# An antibody Fv against a DUF4439 domain-containing protein

An arginine at the end of a glycine-rich helix marked the centre of the site on the target, a DUF4439 domain-containing protein from an Actinomycetes bacterium. In the starting design, the antibody's heavy chain surrounded this arginine, while its light chain reached nearby loops and lysines. Nothing here was measured experimentally; all structures and binding effects are computational predictions.

Target sequence: MSVIDDLQSALAGEHAAVYGYGVIGGRLSGSKKAQALAGLNEHRSTRDQLSRLIVSRGAEPVPAEPSYVVDVSTGKQSQLVSTAINIEDRLCVRYANLVLNTDQGARTLAIAQLQGCAVRSALWSKTAQAFPGLVEATPQP

Starting design: VH: EVTLKESGPALVKPTQTLTLTCTFSGFSLSTYMLAVGWIRQPPGKALEWLANIDWEDFKYYNPSLKNRLTISKDTSKNQVVLTMTNMDPVDTATYYCARVIDNTFDVWGQGTMVTVSS VL: DIQMTQSPSSLSASVGDRVTITCLASEDIDKDLAWYQQKPGKAPKLLIYATDGLESGVPSRFSGSGSGTDYTLTISSLQPEDFATYYCQQYDDLPWTFGGGTKVEIK

The predicted pose of the binder on its target:
């Protein structure tokens, strides 16, 4: 599988994360809101790093979708926290795949980001997940 | 300076529909993370949350009022409207609108007393 | 629905006294709790958010504490202007619910 395909998959995941964190961060309270807004900034930075790597390898970065499905219907703080956990767990899967790539720059970024998303998932849930499930964010048409 | 003001009828007959308007200034309901909510207080009794509408037009209602409530906003007029159907004397209360930040009510209107009687 | 049980329902105290008001939630609300002050004929005023966060312009004699289901508002040295009814509010789960109120009367 090409490094560009794996980088684009990770970038698509970061677009969903930026959108999702914006939605939940606007509705979280207190220290959970501060944590979500910090996570939003981290995902924006990683999105930009991935875009630069993709451009440096001669490809055009995939754009964000206009919107993504984020369920806020219950208004529960715990539902918003679960959404953050799901975002990080899905990204852990994408970065775990990218770590397997032979491209040195992609693998270096993937190791750092796998650690980052695993730590963020553990902070949200108090339970670390080394190998999250294969659930992916679903783009909204 | 942030202000909110409630307007609507002071007297409503049983079964009628109440419409209350919250007019606010000093903030916009298009601003990320902001919302406006409605709270009522029967004379001498505790506060009861009724509904919120947020900057993305998501609406949240107290389920105890069994779909009697409708909330809407007009961002261009800085207004939020609450409609409550099938009014009953037990709904007699002071009705407040308030700005919501971080799921708390940080600025309140002065309130409007609504009496429901024959 | 999360029920908020507030105690006492009323109290009388002298200026300078330490006053404590408690709020019990029917389930863990993860510190998503606010306190409001309401004077007669006036709208409520936010005092405390997130259990212990002091709202801007609120005197430092007001403080909040608690976790899980048990929460407390403390007025360290009661002043004449603190005559009011105090309400807690949980915002962990919808519907957001308020306590029954504590009326503080200055003797």
């Amino acid at each position: 599988m090409s490094v560009i395909d794996d980088l684009q998959s990770a970038l698509a995941g970061e677009h969903a994360a930026v959108y999702g964190y914006g939605v939940i961060g606007g509705r979280l309270s207190g220290s959970k809101k501060a944590q979500a807004l910090a996570g939003l900034n981290e995902h924006r930075s990683t999105r930009d790093q991935l875009s630069r790597l993709i451009v440096s390898r001669g490809a055009e970065p995939v754009p964000a979708e206009p919107s993504y499905v984020v369920d806020v219907s219950t208004g529960k703080q715990s539902q918003l926290v679960s959404t953050a956990i799901n975002i990080e767990d899905r990204l852990c899967v994408r970065y775990a795949n990218l770590v397997l790539n032979t491209d040195q720059g992609a693998r270096t970024l993937a190791i750092a980001q796998l650690q980052g998303c695993a730590v963020r998932s553990a902070l949200w849930s108090k339970t670390a997940q080394a190998f999250p499930g294969l659930v992916e964010a679903t783009p909204q048409p | 300076e942030v202000t909110l003001k409630e307007s609507g009828p002071a007297l409503v007959k049983p079964t009628q529909t109440l419409t209350l308007t919250c007019t606010f200034s000093g903030f916009s309901l298009s601003t990320y993370m902001l919302a406006v909510g409605w709270i009522r207080q029967p004379p001498g009794k505790a506060l009861e949350w009724l509904a919120n509408i947020d900057w993305e037009d998501f609406k949240y209602y107290n389920p105890s009022l069994k779909n009697r409530l409708t909330i809407s906003k007009d961002t261009s007029k800085n207004q939020v409207v609450l409609t409550m159907t099938n009014m009953d004397p037990v709904d007699t209360a002071t009705y407040y609108c308030a700005r919501v930040i971080d799921n708390t009510f940080d600025v309140w209107g002065q309130g409007t007393m609504v009496t429901v009687s024959s | 629905d999360i029920q908020m049980t507030q105690s006492p329902s009323s109290l009388s105290a002298s200026v300078g006294d330490r006053v404590t008001i408690t709020c019990l939630a029917s389930e863990d609300i993860d510190k998503d709790l606010a306190w409001y002050q309401q004077k007669p004929g006036k709208a409520p005023k936010l005092l405390i958010y997130a259990t212990d966060g002091l709202e801007s312009g609120v005197p430092s004699r007001f403080s909040g504490s608690g976790s899980g289901t048990d929460y407390t508002l403390t007025i360290s040295s009661l002043q004449p202007e603190d005559f009011a009814t105090y309400y807690c509010q949980q915002y962990d789960d919808l519907p957001w619910t308020f306590g029954g109120g504590t009326k503080v009367e200055i003797k």

Residues are numbered sequentially along each chain, which makes the arginine target R27. Each round introduced mutations into the baseline, the best design up to that point, and was judged against it.

## CDR-H1 and its neighbours along the target helix

In round 1, heavy-chain M33->Y in CDR-H1 sent computed binding down. The methionine had rested against target G26 and K33, whereas the tyrosine variant could not be placed reliably. A rigid ring may have fitted less easily than a flexible chain so close to the helix. The starting design remained the baseline.

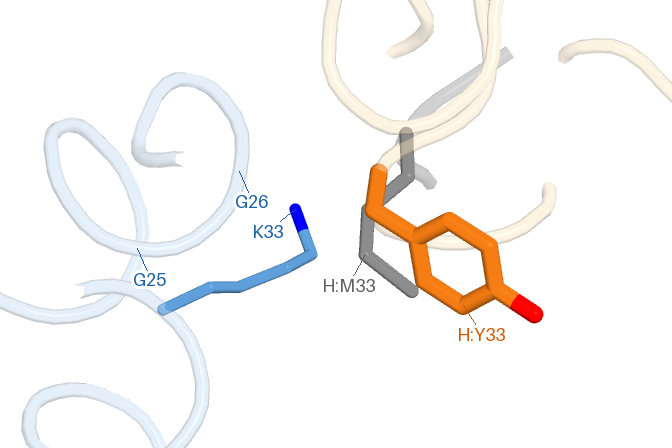
Heavy-chain M33->Y beside target G25, G26 and K33, with the old side chain in gray, the new one in orange and target residues in blue. Throughout, dashed lines are the polar contacts of just the one model drawn; the discussion ignores those that don't recur across predictions.

Round 2 paired heavy-chain Y32->E with light-chain D32->E in CDR-L1, and computed binding fell sharply. The tyrosine had covered target G22 and G26 and hydrogen-bonded to their backbone, and the aspartate had formed a salt bridge with target K32. No dependable pose emerged. Either losing the ring or lengthening the acid could have been responsible, and neither mutation was kept.

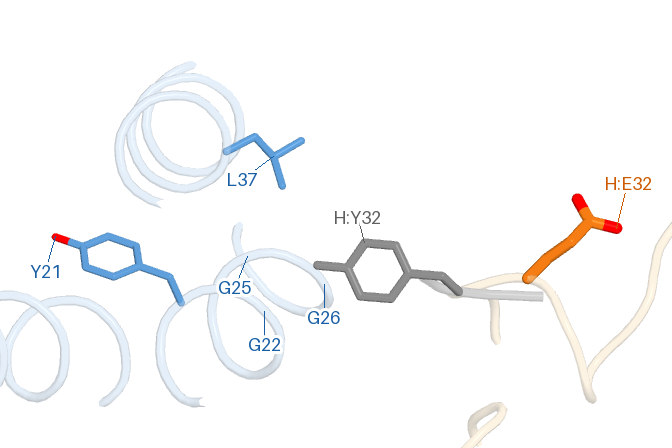
Heavy-chain Y32->E, overlaid on the earlier design's pose, with target Y21, G22, G25, G26 and L37.

With heavy-chain Y32->F and heavy-chain N103->Q in round 3, computed binding went down. The asparagine, in CDR-H3, had hydrogen-bonded to target S29 and the backbone of target R27. Both mutations were conservative, but one removed a hydroxyl and the other moved an amide outward, which may have disturbed hydrogen bonding. The variant's position was too uncertain to confirm this, and the baseline stood.

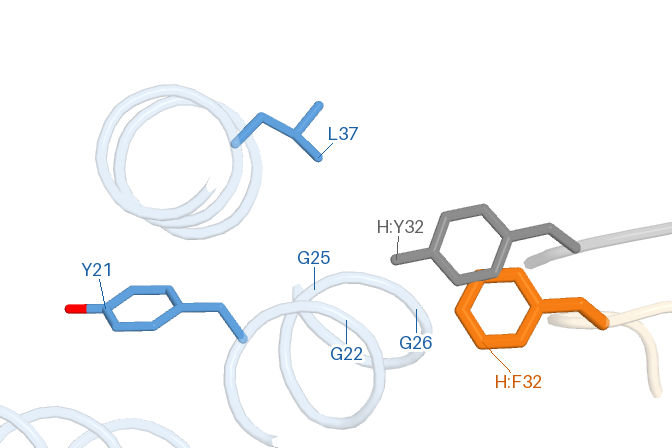
Heavy-chain Y32->F near target Y21, G22, G25, G26 and L37.

Round 4 combined heavy-chain Y32->E with heavy-chain F58->G in CDR-H2. Computed binding dropped steeply. The pair removed the ring lying over target G22 and G26 along with the ring touching target R27 and V72, and the prediction did not settle on a pose. This baseline apparently depended on at least one of those aromatics, and it was retained.

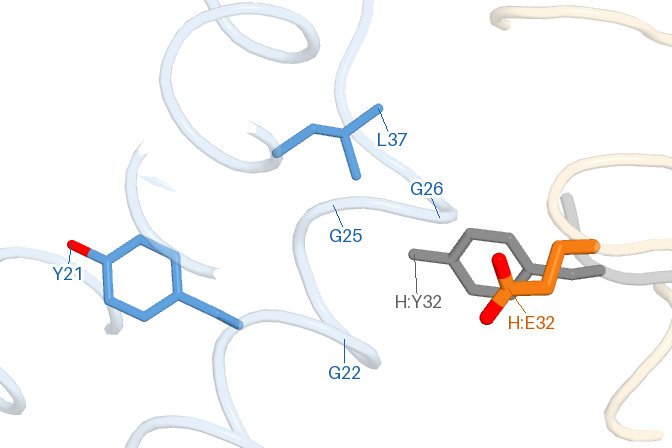
Heavy-chain Y32->E, superimposed on the earlier design's pose, beside target Y21, G22, G25, G26 and L37.

## Target R27 and the glycines before it

Heavy-chain D54->Y, in CDR-H2, raised computed binding in round 5. The aspartate had formed a salt bridge with target R27; the tyrosine lay against that arginine instead. Aromatic rings suit arginine's flat guanidinium group, and with heavy-chain E56 already supplying a countercharge, a ring was plausibly worth more than another acid.

Nearby contacts shifted too. Heavy-chain M33 gained target G22 and G25, and heavy-chain W55 reached target Y19. Heavy-chain Y32 lost its hydrogen bonds to the helix backbone and its packing against target G26. This variant became the baseline.

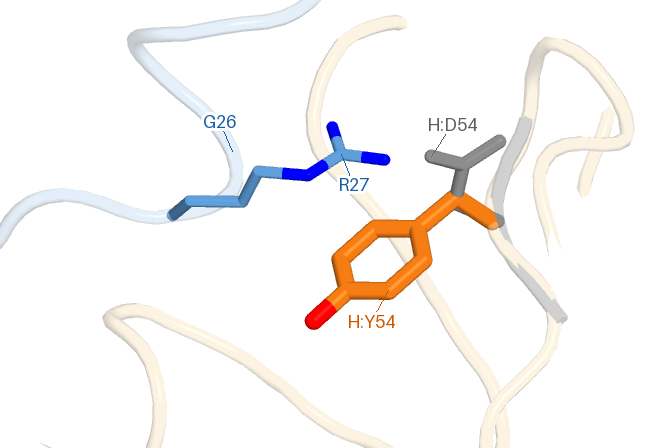
Heavy-chain D54->Y with target G26 and R27, the old binder overlaid on the new pose.

Round 6 introduced heavy-chain M33->I and light-chain G53->A, and computed binding went far down. The methionine had spanned target G22, G25, G26 and L37, but isoleucine reached only G25 and G26. Light-chain position 53, in CDR-L2, made no consistent contact before or after. Elsewhere, light-chain D32 and D92 lost their contacts with target Q77, and light-chain Y91 lost a hydrogen bond to target S29. The shorter, branched isoleucine seemed the likelier cause, although an indirect effect of the alanine could not be excluded. Both mutations were discarded.

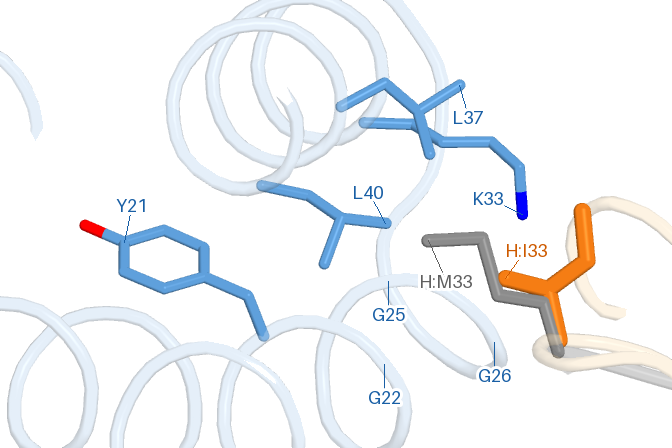
Heavy-chain M33->I among target Y21, G22, G25, G26, K33, L37 and L40.

## CDR-L3 and the target loops

In round 7, light-chain D92->Y in CDR-L3 moved computed binding up. The backbone hydrogen bond between this position and target Q77 disappeared, and the tyrosine only grazed target P132, while light-chain D28 and D30 gained contact with that proline. Light-chain D32 lost its packing against target Q77, light-chain Y91 its hydrogen bond to target S29, and light-chain L94 its contact with target G75. Covering the proline may have helped, but this mixed exchange did not clearly explain the gain. The mutation was carried forward.

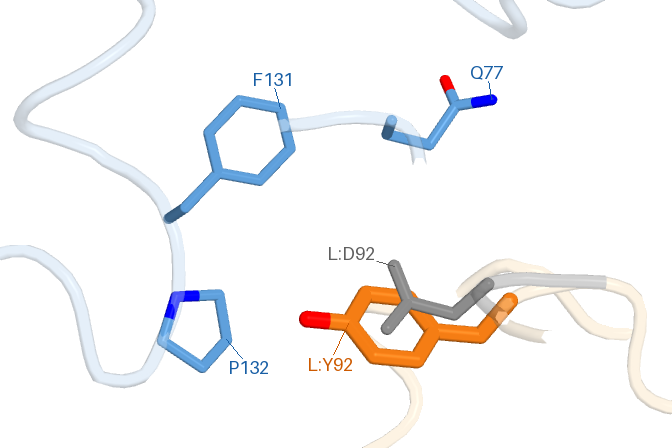
Light-chain D92->Y near target Q77, F131 and P132.

## CDR-H2 and the surrounding polar contacts

Round 8 reversed two charges through heavy-chain E56->R and light-chain D32->K. A large fall in computed binding followed. The glutamate had touched target V23 and formed a salt bridge with target R27, and the aspartate had hydrogen-bonded to target S29. No trustworthy arrangement was predicted for the variant. Repulsion from a site rich in arginine and lysine was a reasonable inference, though each mutation's share was unknown. The baseline kept both acids.

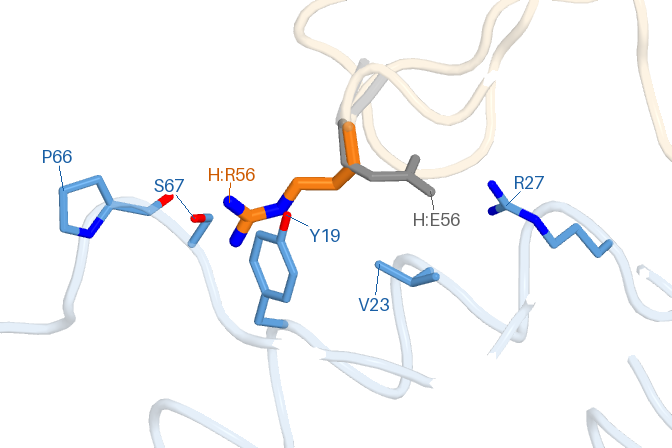
Heavy-chain E56->R, overlaid on the earlier design's pose, with target Y19, V23, R27, P66 and S67.

Heavy-chain W55->L and heavy-chain N103->S together drove computed binding far down in round 9. The tryptophan had covered target Y19, G22 and V23 and hydrogen-bonded to the G22 backbone. The asparagine had leaned on target R27 and bonded to its backbone. The smaller replacements probably could not span the same distances, but their contacts could not be assigned with confidence. Neither was retained.

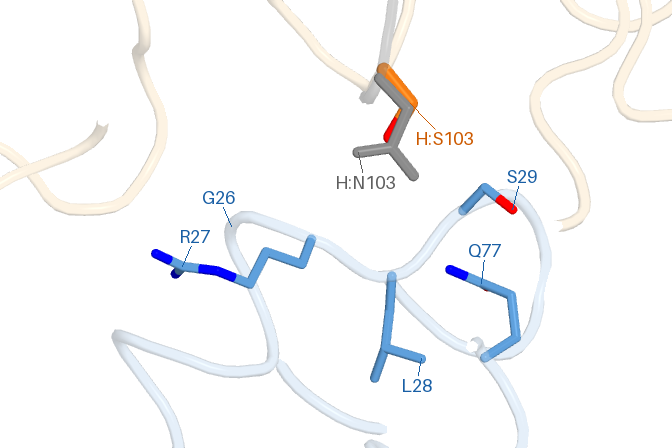
Heavy-chain N103->S beside target G26, R27, L28, S29 and Q77.

For round 10, the mutations were heavy-chain W55->K and light-chain D93->Y, and computed binding declined heavily. The first exchanged the broad ring on the target helix for a flexible positive side chain. The second removed the CDR-L3 acid that had formed a salt bridge with target K76. Both shifted the antibody toward positive charge opposite an already basic surface, which may explain why no clear pose appeared. The baseline was unchanged.

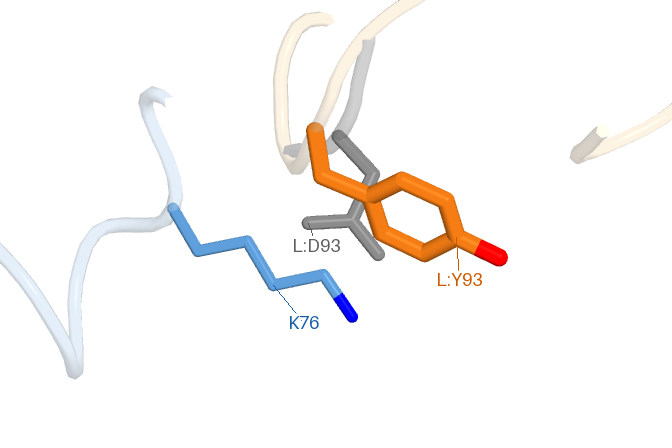
Light-chain D93->Y, superimposed on the earlier design's pose, next to target K76.

Round 11 tested heavy-chain Y60->F alone, and computed binding went down by a wide margin. This CDR-H2 tyrosine had hydrogen-bonded to target R27 and the backbone of target V72 while lying against R27 and G75. Phenylalanine kept only the packing against R27, and a new contact between heavy-chain F58 and that arginine did not compensate. Since only the hydroxyl was removed, its link between the arginine and the neighbouring target loop appeared important. The tyrosine stayed.

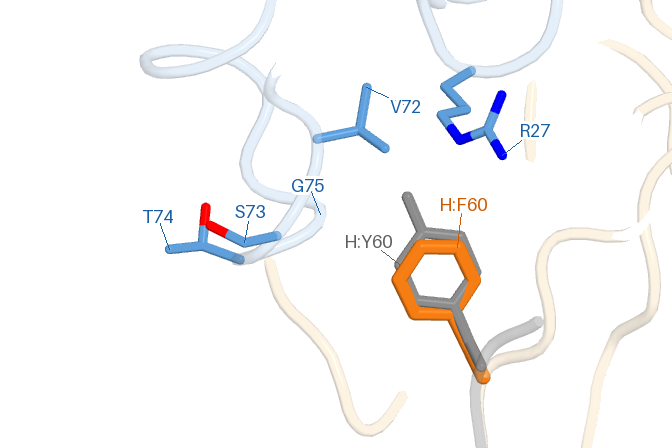
Heavy-chain Y60->F with target R27, V72, S73, T74 and G75.

## CDR-H1 and CDR-H2 across the helical face

Round 12 applied heavy-chain Y32->E and heavy-chain F58->G to the current baseline. Computed binding rose sharply. The tyrosine had been touching target V18 and G22; glutamate kept the G22 contact and formed a salt bridge with target R44. The phenylalanine had rested on target V72, whereas glycine merely brushed target R27. Heavy-chain Y60 gained contact with target T74, and light-chain D32 and the backbone of light-chain Y92 hydrogen-bonded to target Q77. Heavy-chain N103 lost its packing against target R27.

The same pair had lowered computed binding greatly in round 4, before heavy-chain Y54 and light-chain Y92 were present. One reading was that heavy-chain Y54 now supplied the ring beside target R27, while heavy-chain Y32, without its backbone hydrogen bonds since round 5, had become cheaper to replace. Neither new mutation was tested alone, so the gain belonged to the pair, and both entered the baseline.

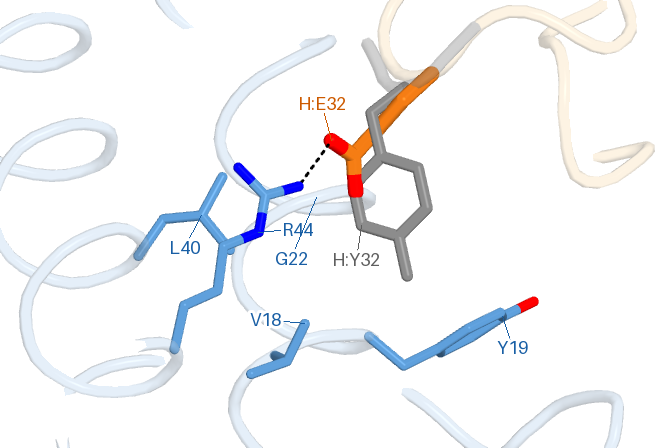
Heavy-chain Y32->E among target V18, Y19, G22, L40 and R44.

Heavy-chain Y54->D restored the starting residue in round 13 and took computed binding far down. The ring that had lain against target R27 was gone, and the variant had no well-defined placement. This agreed with round 5, and the tyrosine may have mattered even more once heavy-chain F58 was absent. It remained in the baseline.

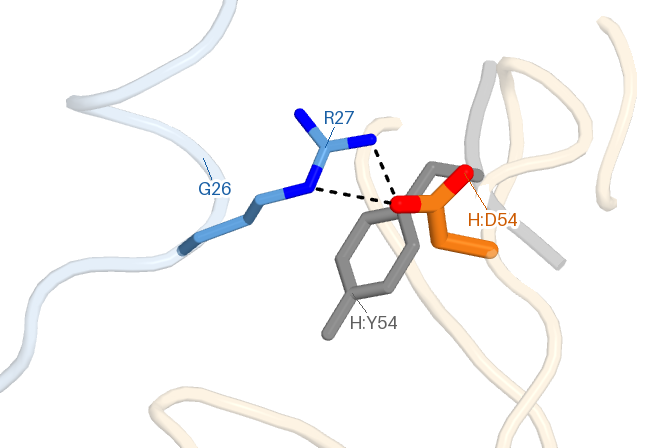
Heavy-chain Y54->D beside target G26 and R27.

## CDR-L3 beside target S29

After light-chain Y91->L in round 14, computed binding went down. The tyrosine had made only glancing contact with target S29 and Q77, and leucine made none that persisted. Light-chain D32 gained a hydrogen bond to target S29, while light-chain D30 lost contact with target P132. These small changes explained little, though the ring may have supported the surrounding loops. The mutation was not kept.

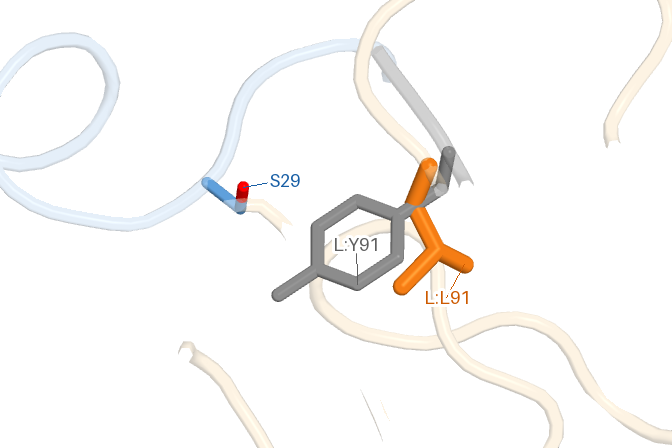
Light-chain Y91->L near target S29.

## The whole interface

The best design overall came from round 12, with computed binding far above that of the start. It carried heavy-chain Y32->E, D54->Y and F58->G, together with light-chain D92->Y.

Final design: VH: EVTLKESGPALVKPTQTLTLTCTFSGFSLSTEMLAVGWIRQPPGKALEWLANIYWEDGKYYNPSLKNRLTISKDTSKNQVVLTMTNMDPVDTATYYCARVIDNTFDVWGQGTMVTVSS VL: DIQMTQSPSSLSASVGDRVTITCLASEDIDKDLAWYQQKPGKAPKLLIYATDGLESGVPSRFSGSGSGTDYTLTISSLQPEDFATYYCQQYYDLPWTFGGGTKVEIK

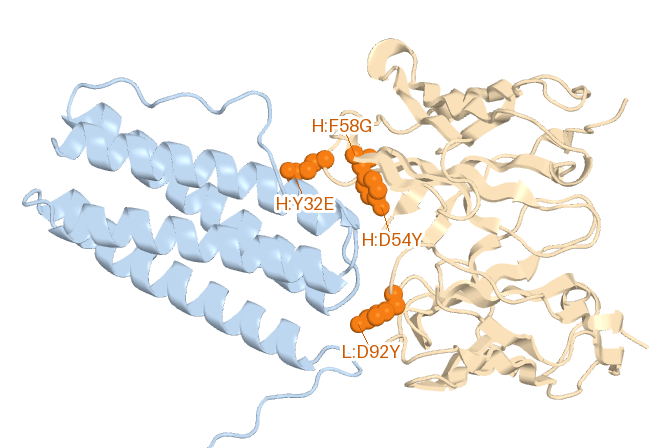
The final complex, with the target in pale blue, the binder in pale orange and the side chains that differ from the start as orange spheres.

The predictions favored a binder that surrounded target R27 with complementary chemistry: a tyrosine ring at heavy-chain 54, an acid at heavy-chain 56, and a tyrosine at heavy-chain 60 whose hydroxyl also reached the target V72 backbone. Single mutations supported both tyrosines. The evidence for the acid, and for heavy-chain N103 bonding to the arginine's backbone, came from paired mutations.

Along the glycine-rich helix, they favored a flexible methionine at heavy-chain 33 and a broad tryptophan at heavy-chain 55. Glutamate at heavy-chain 32, facing target R44, was favored together with glycine at heavy-chain 58, but only in the background carrying heavy-chain Y54 and light-chain Y92. The preferred light chain had tyrosines at 91 and 92 and kept its acids at 30, 32 and 93, near target K32, Q77 and K76 respectively.

The predictions argued against adding positive charge opposite this basic site, putting a ring or a branched side chain at heavy-chain 33, shrinking heavy-chain W55, or removing the hydroxyl of heavy-chain Y60. Of these, only the ring and the hydroxyl were tested in isolation.